Side-chain replacements in an antibody Fv against dodecin

The target is dodecin: MPEGSVARVTEISARSDTSFEDAVKTGLARAEETLRGVKSAWIKEQSVDVDQGGIVAYRVNMLVTFVLE

The starting Fv, with each chain numbered sequentially: VH: QVQLVQSGAEVKKPGASVKVSCKAFGYTFTPYFIHWVRQAPGQGLEWVGWIFIRLAVIKYAQKFQGRVTMTRDTSISTAYMELSRLRSDDTAVYYCARMRKLEDGEDEDVWGQGTMVTVSS VL: DIQMTQSPSSVSASVGDRVTIACRASQDIGNNLNWYQQRPGKAPQLLIYAADNLDSGVPSRFSGSGSGTDFTLTINSLQPEDFATYYCQQRNFNSSTFGGGTKLEIK

Co-folded model of the target and the binder:
């Protein structure tokens, strides 16, 4: 983050039936559709949903940082 | 000047595939979405899907799921839409667009000139 | 998928008239509703976003209203350049749907 700039942090929860990577990418695309200047995302937590011994969903909660203009 | 320039008209037979290109000029390509919209002759607008360029995150309209593929090449600022197993009712003008963002965006709505795809026996 | 029902499908009007075009969503879409104008042989042009905000350069004779499921585009004092087809569009992150269009013709 550049010196003297102001950033906002917002928490985003995303899920994917495919992978954690896909959940993160989808969450970042959603953030970019509504915000400008997405710079980083800190992964707060990850979890999976399990059914009959298999993983059925991947979940991430992340803190997305973007620069205020 | 922000501009989207599409590839030229195509004539295809049923069962073939078509790949339409959309080259971006005058802006940084990667932080944006490219939408694809088609319009059959004399008919309304129909959304096909979008691609978020930086990460290749994609959403397709349910009607096209399984037949459409959206890709991009960031080195030449170009997005692509490929439609397979063409039918006569796929005859349409296909547009690419960088649509205004959903919230707080100041970006303009920018449309390509359209690409006519004709599917005929 | 969200369905968008647009009415009327066509309207005949004279220069100077006031025209109102309606759009109804199959479920609550908040204010996520845009209006487009399309002239023959041209790409669509955004007129109004978020139900009631005029896009840059759009004349003030155009206005939008509504929220939830019922939306209206109004054109006050029609000009010759306003004879075109108008589409409403709902758009969210997951999908987009256009209305069927309203062709505005000179009487």
């Amino acid at each position: 983050m550049p010196e003297g700039s102001v950033a906002r942090v917002t928490e985003i929860s995303a899920r994917s039936d495919t992978s954690f990577e896909d959940a993160v990418k989808t969450g970042l695309a959603r953030a970019e559709e509504t915000l400008r200047g997405v710079k980083s995302a800190w992964i707060k937590e990850q979890s999976v949903d399990v059914d009959q011994g298999g993983i059925v969903a991947y979940r991430v909660n992340m803190l997305v940082t973007f620069v205020l203009e | 000047q922000v501009q989207l320039v599409q590839s030229g008209a195509e004539v295809k037979k049923p069962g073939a595939s078509v790949k339409v290109s959309c080259k971006a000029f005058g802006y940084t390509f990667t932080p944006y979405f490219i939408h694809w919209v088609r319009q059959a002759p004399g008919q309304g607008l129909e959304w096909v899907g979008w691609i978020f360029i930086r990460l290749a995150v994609i959403k397709y309209a349910q009607k096209f799921q399984g037949r459409v593929t959206m890709t991009r090449d960031t080195s030449i600022s170009t997005a692509y839409m490929e439609l397979s197993r063409l039918r006569s009712d796929d005859t349409a003008v296909y547009y690419c667009a960088r649509m205004r963002k959903l919230e707080d965006g100041e970006d303009e709505d920018v449309w390509g000139q359209g690409t006519m795809v004709t599917v005929s026996s | 998928d969200i369905q968008m029902t647009q009415s009327p499908s066509s309207v005949s009007a004279s220069v100077g008239d006031r025209v109102t075009i309606a759009c109804r969503a199959s479920q609550d879409i908040g204010n996520n509703l845009n209006w487009y104008q399309q002239r023959p042989g041209k790409a669509p042009q955004l007129l109004i976003y978020a139900a009631d905000n005029l896009d840059s350069g759009v004349p003030s004779r155009f206005s939008g209203s509504g929220s939830g499921t019922d939306f209206t585009l109004t054109i006050n004092s029609l000009q010759p350049e306003d004879f075109a087809t108008y589409y409403c569009q709902q758009r969210n992150f997951n999908s987009s749907t256009f209305g069927g269009g309203t062709k505005l013709e000179i009487k």

Every structure and binding outcome here is a computed prediction, and nothing has been measured.

Q: After heavy F33R + heavy E106W, does predicted binding go down?

A: Yes, sharply, so the starting design remains the parent. Heavy Phe33 in CDR-H1 rests against target Ala29 and Glu33, while heavy Glu106 in CDR-H3 only grazes target Arg36. The variant cannot be placed reliably. Trading a packed ring for a charged side chain is the likelier cause, though the bulky tryptophan may contribute.

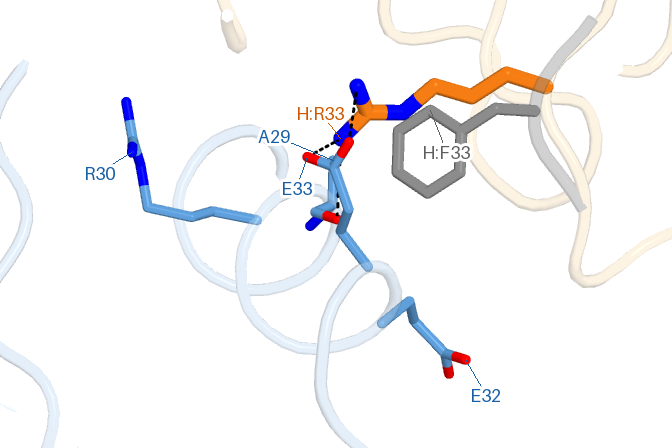
Heavy F33R near target Ala29 and Glu33, with the old side chain gray, the new one orange and target residues blue. In every panel, a dashed line is a polar contact in that particular model; only those that persist from model to model count as bonds in the text.

Q: Does heavy K101S + heavy G105D gain or lose affinity relative to the parent?

A: It loses predicted affinity, and its position on the target becomes uncertain. In CDR-H3, heavy Lys101 forms a salt bridge with target Glu32 and hydrogen-bonds to its backbone, while heavy Gly105 brushes target Arg36. Serine lacks lysine's reach and charge, which may explain the loss, but aspartate could also restrict a loop that glycine leaves flexible.

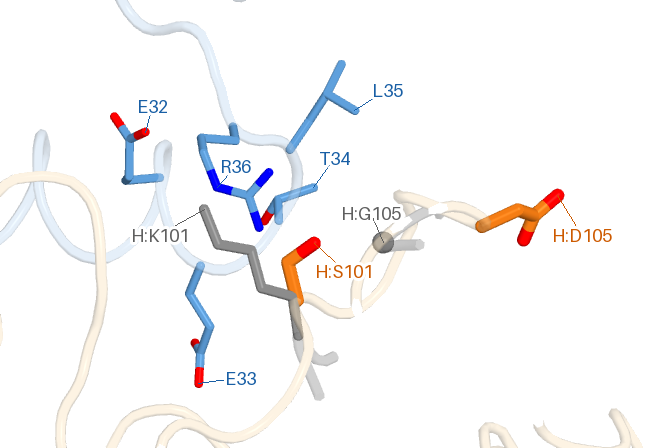
Heavy K101S + heavy G105D beside target Glu32 through Arg36.

Q: Would heavy F52Y likely compromise the hold on dodecin?

A: Unlikely; the predicted hold tightens, and this variant becomes the parent. Heavy Phe52 in CDR-H2 lies against target Ala29 and Glu32. Tyrosine keeps that packing and adds a hydrogen bond to Glu32, which heavy Phe33 now touches too. The gain plausibly comes from offering an acidic residue a hydroxyl partner without giving up the ring.

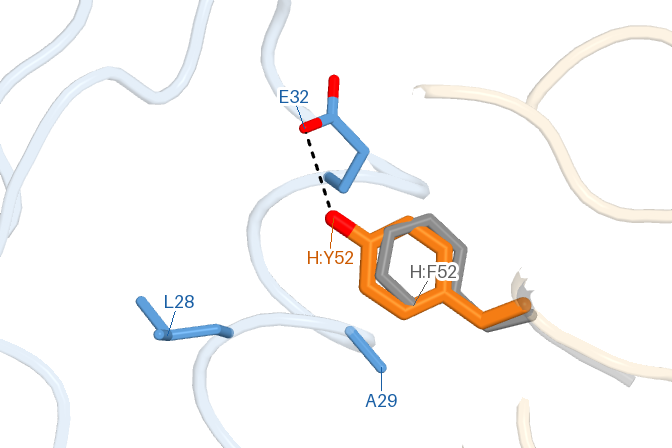
Heavy F52Y with target Leu28, Ala29 and Glu32.

Q: Would heavy P31N + light F93H hurt the binder's grip?

A: Yes, modelled binding weakens greatly, and no dependable arrangement emerges. Heavy Pro31 in CDR-H1 touches target Glu32, and light Phe93 in CDR-L3 covers Thr26, Ala29 and Arg30 on the target helix. The smaller, more polar histidine may cover that patch poorly, and asparagine gives up proline's rigidity. Either could be responsible.

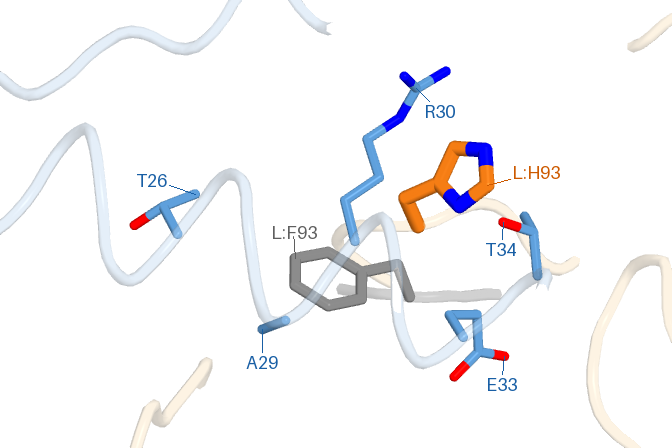
Light F93H with target Thr26, Ala29, Arg30 and Glu33.

Q: Which word fits binding with heavy Y52F + heavy K101R, stronger or weaker?

A: Weaker, by prediction. Returning to phenylalanine removes the hydrogen bond to target Glu32, undoing the earlier gain. Heavy Arg101 keeps lysine's bonds to Glu32 and spreads over target Thr34, Leu35 and Arg36, but brings its positive charge close to that of Arg36. Repulsion may add to the cost, although this trial cannot show that arginine itself is harmful.

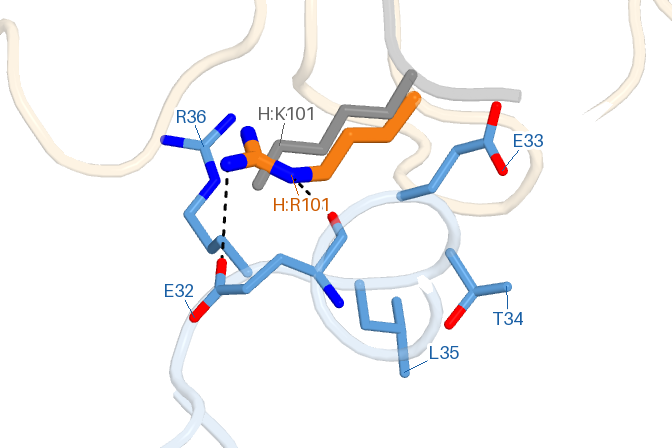
Heavy K101R alongside target Glu32 through Arg36.

Q: If I introduce heavy L102R, does binding go down?

A: No, predicted binding holds about steady, and the parent is kept. Heavy Leu102 in CDR-H3 packs against target Glu33, and their backbones share a hydrogen bond. Arginine retains only the packing. Light Arg91 also loses its salt bridge to Glu33, while light Phe93 gains contact there. The contacts do not make clear why these losses cost so little.

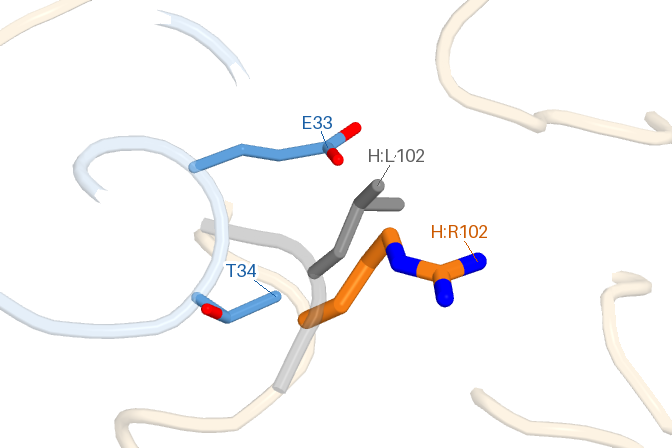
Heavy L102R next to target Glu33 and Thr34.

Q: After heavy D107Y + light R91Y, does predicted binding fall?

A: Yes, it falls, and the variant has no reliable placement. Heavy Asp107 in CDR-H3 forms a salt bridge with target Arg36, as light Arg91 in CDR-L3 does with target Glu33. Neutral, bulky tyrosines can reproduce neither pairing. Since the previous trial loses the Arg91 bridge harmlessly, that bridge alone seems an insufficient explanation.

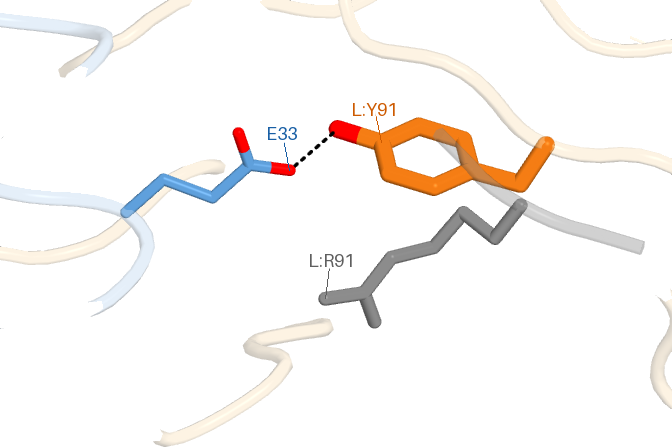
Light R91Y beside target Glu33.

Q: Does heavy G105P + light N92D gain or lose affinity?

A: It gains predicted affinity, and both replacements pass into the parent. Heavy position 105 has no lasting target contact before or after, and light Asp92 in CDR-L3 only just reaches target Glu33. Elsewhere, heavy Tyr52 picks up target Leu28, and heavy Lys101 exchanges its Glu32 salt bridge for packing on target Leu35 and Arg36. Proline may stiffen CDR-H3 in a useful shape, but the credit cannot be assigned to either replacement.

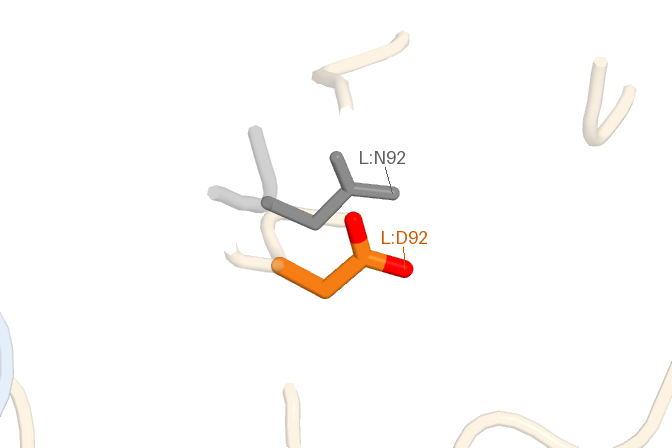
Light N92D, with no target residue near enough to be drawn.

Q: Would heavy R54S + heavy E103Q likely loosen the hold on the target?

A: Yes, the computed hold is weaker. Heavy Arg54 in CDR-H2 forms a salt bridge with target Glu32, whereas the short serine makes no stable contact. In CDR-H3, heavy Gln103 keeps glutamate's backbone hydrogen bond to target Thr34 but loses its salt bridge to target Arg8. Heavy Tyr52 also loses its hydrogen bond. Removing complementary charges is a reasonable explanation, with each one's share unknown.

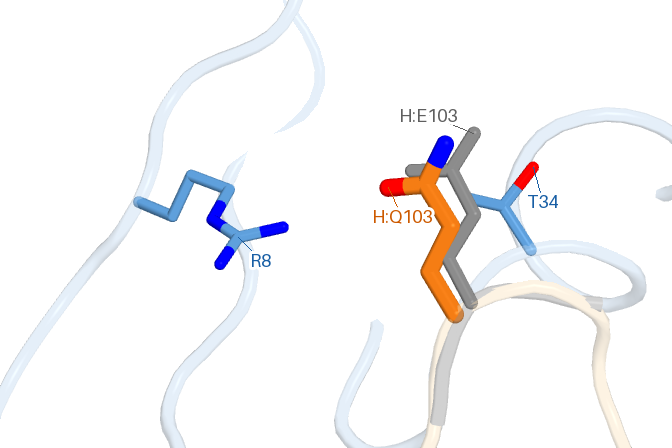
Heavy E103Q with target Arg8 and Thr34.

Q: Would heavy F33R + heavy R54S hurt the grip on dodecin?

A: Yes, predicted binding is far weaker, with no trustworthy bound arrangement. The pair removes both the ring lying on target Ala29 and Glu33 and the salt bridge to target Glu32. An arginine near these glutamates might look attractive, yet both variants carrying heavy Arg33 fare very poorly, suggesting that charge cannot substitute for packing here.

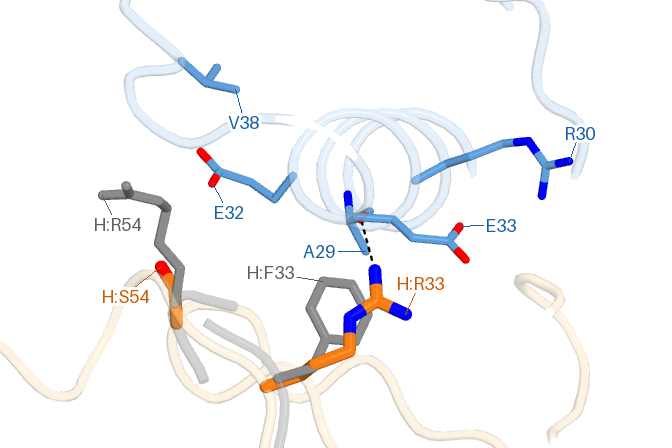
Heavy F33R + heavy R54S near target Ala29, Glu32 and Glu33.

Q: Is binding stronger or weaker with light F93E?

A: Much weaker, in the prediction. Light Phe93 spans target Thr26, Ala29, Arg30 and Glu33 in the parent, while glutamate touches only Arg30 and forms no salt bridge with it. As a lone replacement, this ties the loss to light position 93. A broad nonpolar face appears to suit this side of the helix much better than a negative charge.

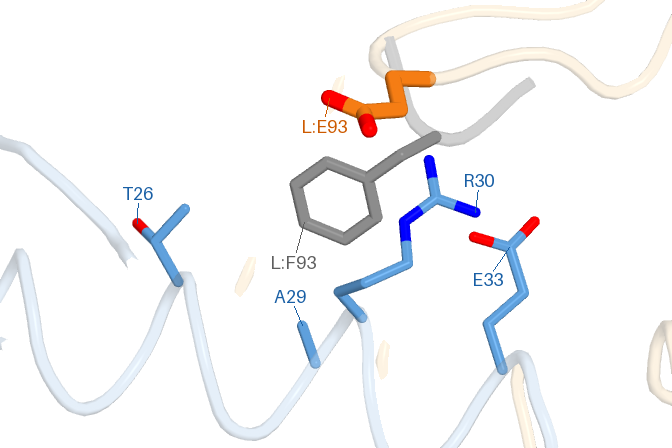
Light F93E against target Thr26, Ala29, Arg30 and Glu33.

Q: If I introduce heavy F33Y + heavy K101P, does binding drop?

A: Yes, predicted binding drops steeply, and the variant's placement is uncertain. Heavy Lys101 hydrogen-bonds to the backbone of target Glu32 and lies along Glu33, Leu35 and Arg36. Proline cannot donate that bond and may bend the loop. Tyrosine meanwhile adds a hydroxyl where heavy Phe33 meets the helix, so both changes are suspects.

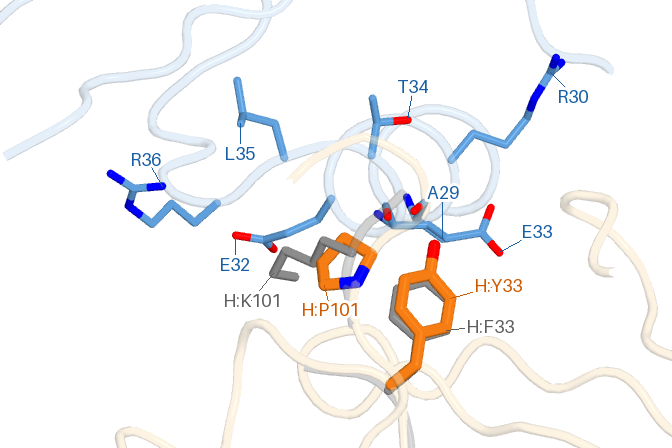
Heavy F33Y + heavy K101P laid onto the parent's pose, near target Ala29, Glu32, Glu33 and Arg36.

Q: After heavy F33Y alone, does predicted binding go down?

A: Yes, by a large margin. Heavy Tyr33 still packs against target Ala29 and Glu33, and even adds a hydrogen bond to the Ala29 backbone. However, heavy Tyr52 loses target Leu28 and light Phe93 loses target Glu33. The contacts hardly explain so large a loss. Perhaps the site is too snug for a hydroxyl, and accommodating one shifts the neighbouring rings.

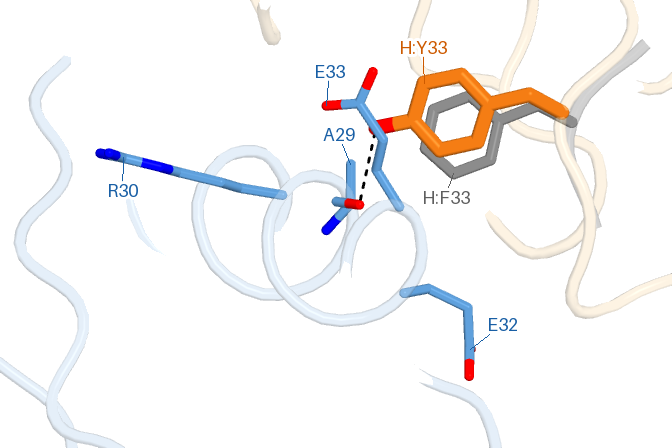
Heavy F33Y with target Ala29, Arg30, Glu32 and Glu33.

Q: Compared with the parent, does heavy L55E + light N32K gain or lose affinity?

A: It gains modelled affinity and becomes the parent. Heavy Leu55 in CDR-H2 touches target Lys25 and Leu28. Glutamate gives up Leu28 but stays against Lys25 and forms a salt bridge with it. Light position 32 in CDR-L1 has no persistent target contact as either residue. The new charge pair is the visible explanation, though an indirect contribution from light Lys32 remains possible.

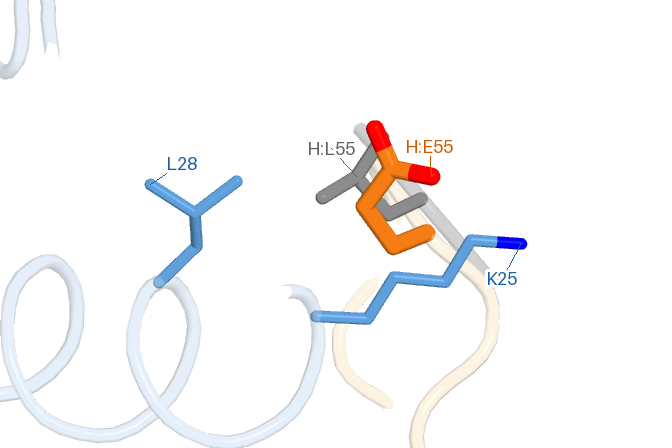
Heavy L55E beside target Lys25 and Leu28.

Q: Would heavy R54Y + heavy V57P likely compromise the binder's hold?

A: Yes, the predicted hold suffers severely. Heavy Tyr54 loses arginine's salt bridge to target Glu32 and finds no steady substitute. Heavy Val57 sits on target Lys25, Thr26 and Ala29, whereas proline merely skims Ala29. Heavy Tyr52 also loses its hydrogen bond to Glu32, suggesting a wider disturbance of CDR-H2 that a regained salt bridge from heavy Lys101 does not offset.

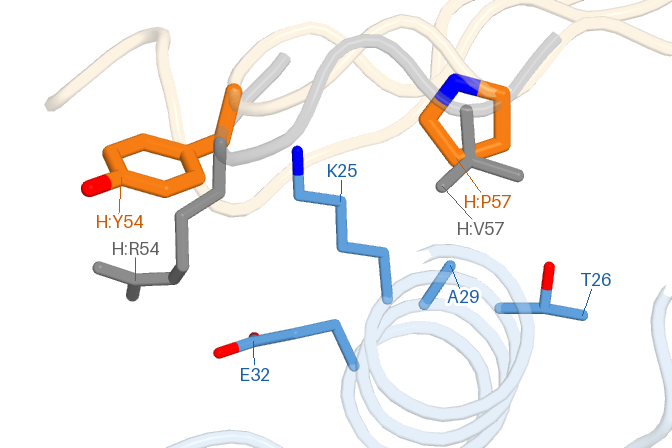
Heavy R54Y + heavy V57P with target Lys25, Thr26, Ala29 and Glu32.

Q: Would heavy F33Y + heavy R54Y hurt the grip on the target?

A: Yes, binding is expected to be far weaker, and the complex cannot be modelled with confidence. Heavy F33Y, at the contact with target Ala29 and Glu33, is already very costly alone and could account for this result. Replacing heavy Arg54 also removes a positive partner for target Glu32.

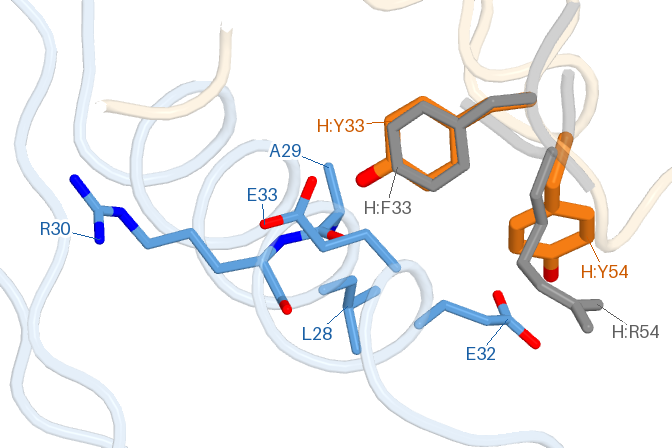
Heavy F33Y + heavy R54Y laid onto the parent's pose, near target Ala29, Glu32 and Glu33.

Q: Stronger or weaker: which describes binding with heavy P31R + heavy D104W?

A: Far weaker, as computed. Heavy Pro31 rests on target Glu32, but arginine instead approaches the like-charged target Lys39. Heavy Asp104 in CDR-H3 packs on target Leu35 and Arg36, holding the latter by a salt bridge and a hydrogen bond to its backbone. Tryptophan keeps only the Arg36 packing. Repulsion and lost polar bonds may both contribute.

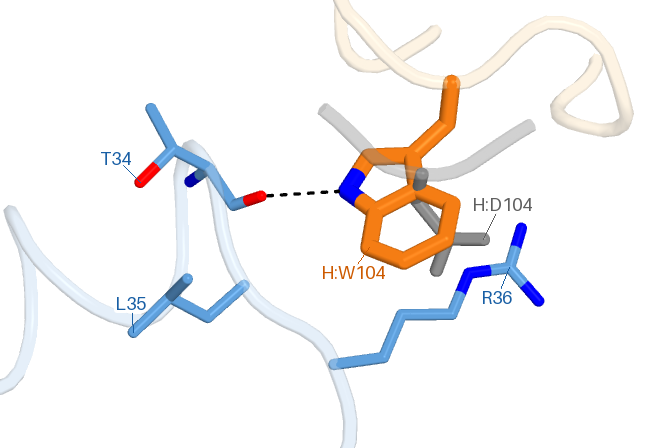
Heavy D104W near target Thr34, Leu35 and Arg36.

The best design overall carries heavy F52Y + heavy L55E + heavy G105P + light N32K + light N92D. It is predicted to bind far better than the start, with a confidently modelled interface.

Its sequence is: VH: QVQLVQSGAEVKKPGASVKVSCKAFGYTFTPYFIHWVRQAPGQGLEWVGWIYIREAVIKYAQKFQGRVTMTRDTSISTAYMELSRLRSDDTAVYYCARMRKLEDPEDEDVWGQGTMVTVSS VL: DIQMTQSPSSVSASVGDRVTIACRASQDIGNKLNWYQQRPGKAPQLLIYAADNLDSGVPSRFSGSGSGTDFTLTINSLQPEDFATYYCQQRDFNSSTFGGGTKLEIK

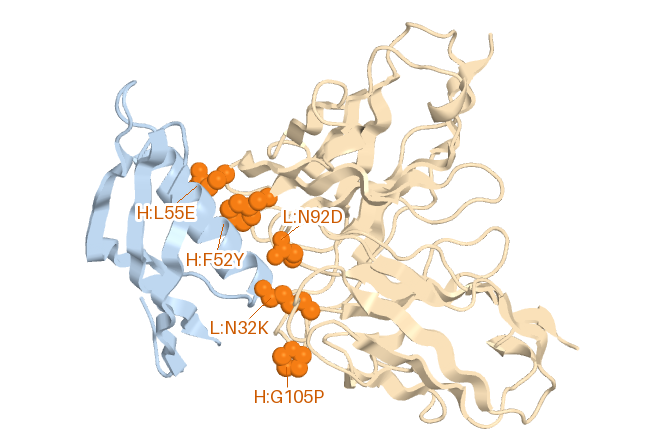
The whole final complex, with the target pale blue, the binder pale orange and side chains that differ from the start as orange spheres.

The predictions favor a binder that lays aromatic rings on the target helix around Ala29 and Glu33. Phenylalanine is preferred at heavy 33 and light 93, while tyrosine does better at heavy 52, where its hydroxyl can reach target Glu32. Heavy Pro31 and Val57 add compact packing alongside.

Around those rings, the predictions favor complementary charges: heavy Arg54 for target Glu32, heavy Glu55 for target Lys25, and heavy Asp104 and Glu106 for target Arg36. Heavy Lys101, Leu102 and Glu103 hydrogen-bond to the target backbone at the helix's end, with heavy Pro105 possibly steadying their loop. These preferences rest mostly on paired replacements and are less certain, and heavy 102 tolerates arginine.

The changes to avoid, by these predictions, are a hydroxyl or positive charge at heavy 33 and a negative charge at light 93. Variants that remove the outer charge pairs, put proline at heavy 57 or 101, or bring arginine close to target Arg36 or Lys39 also tend to fare worse.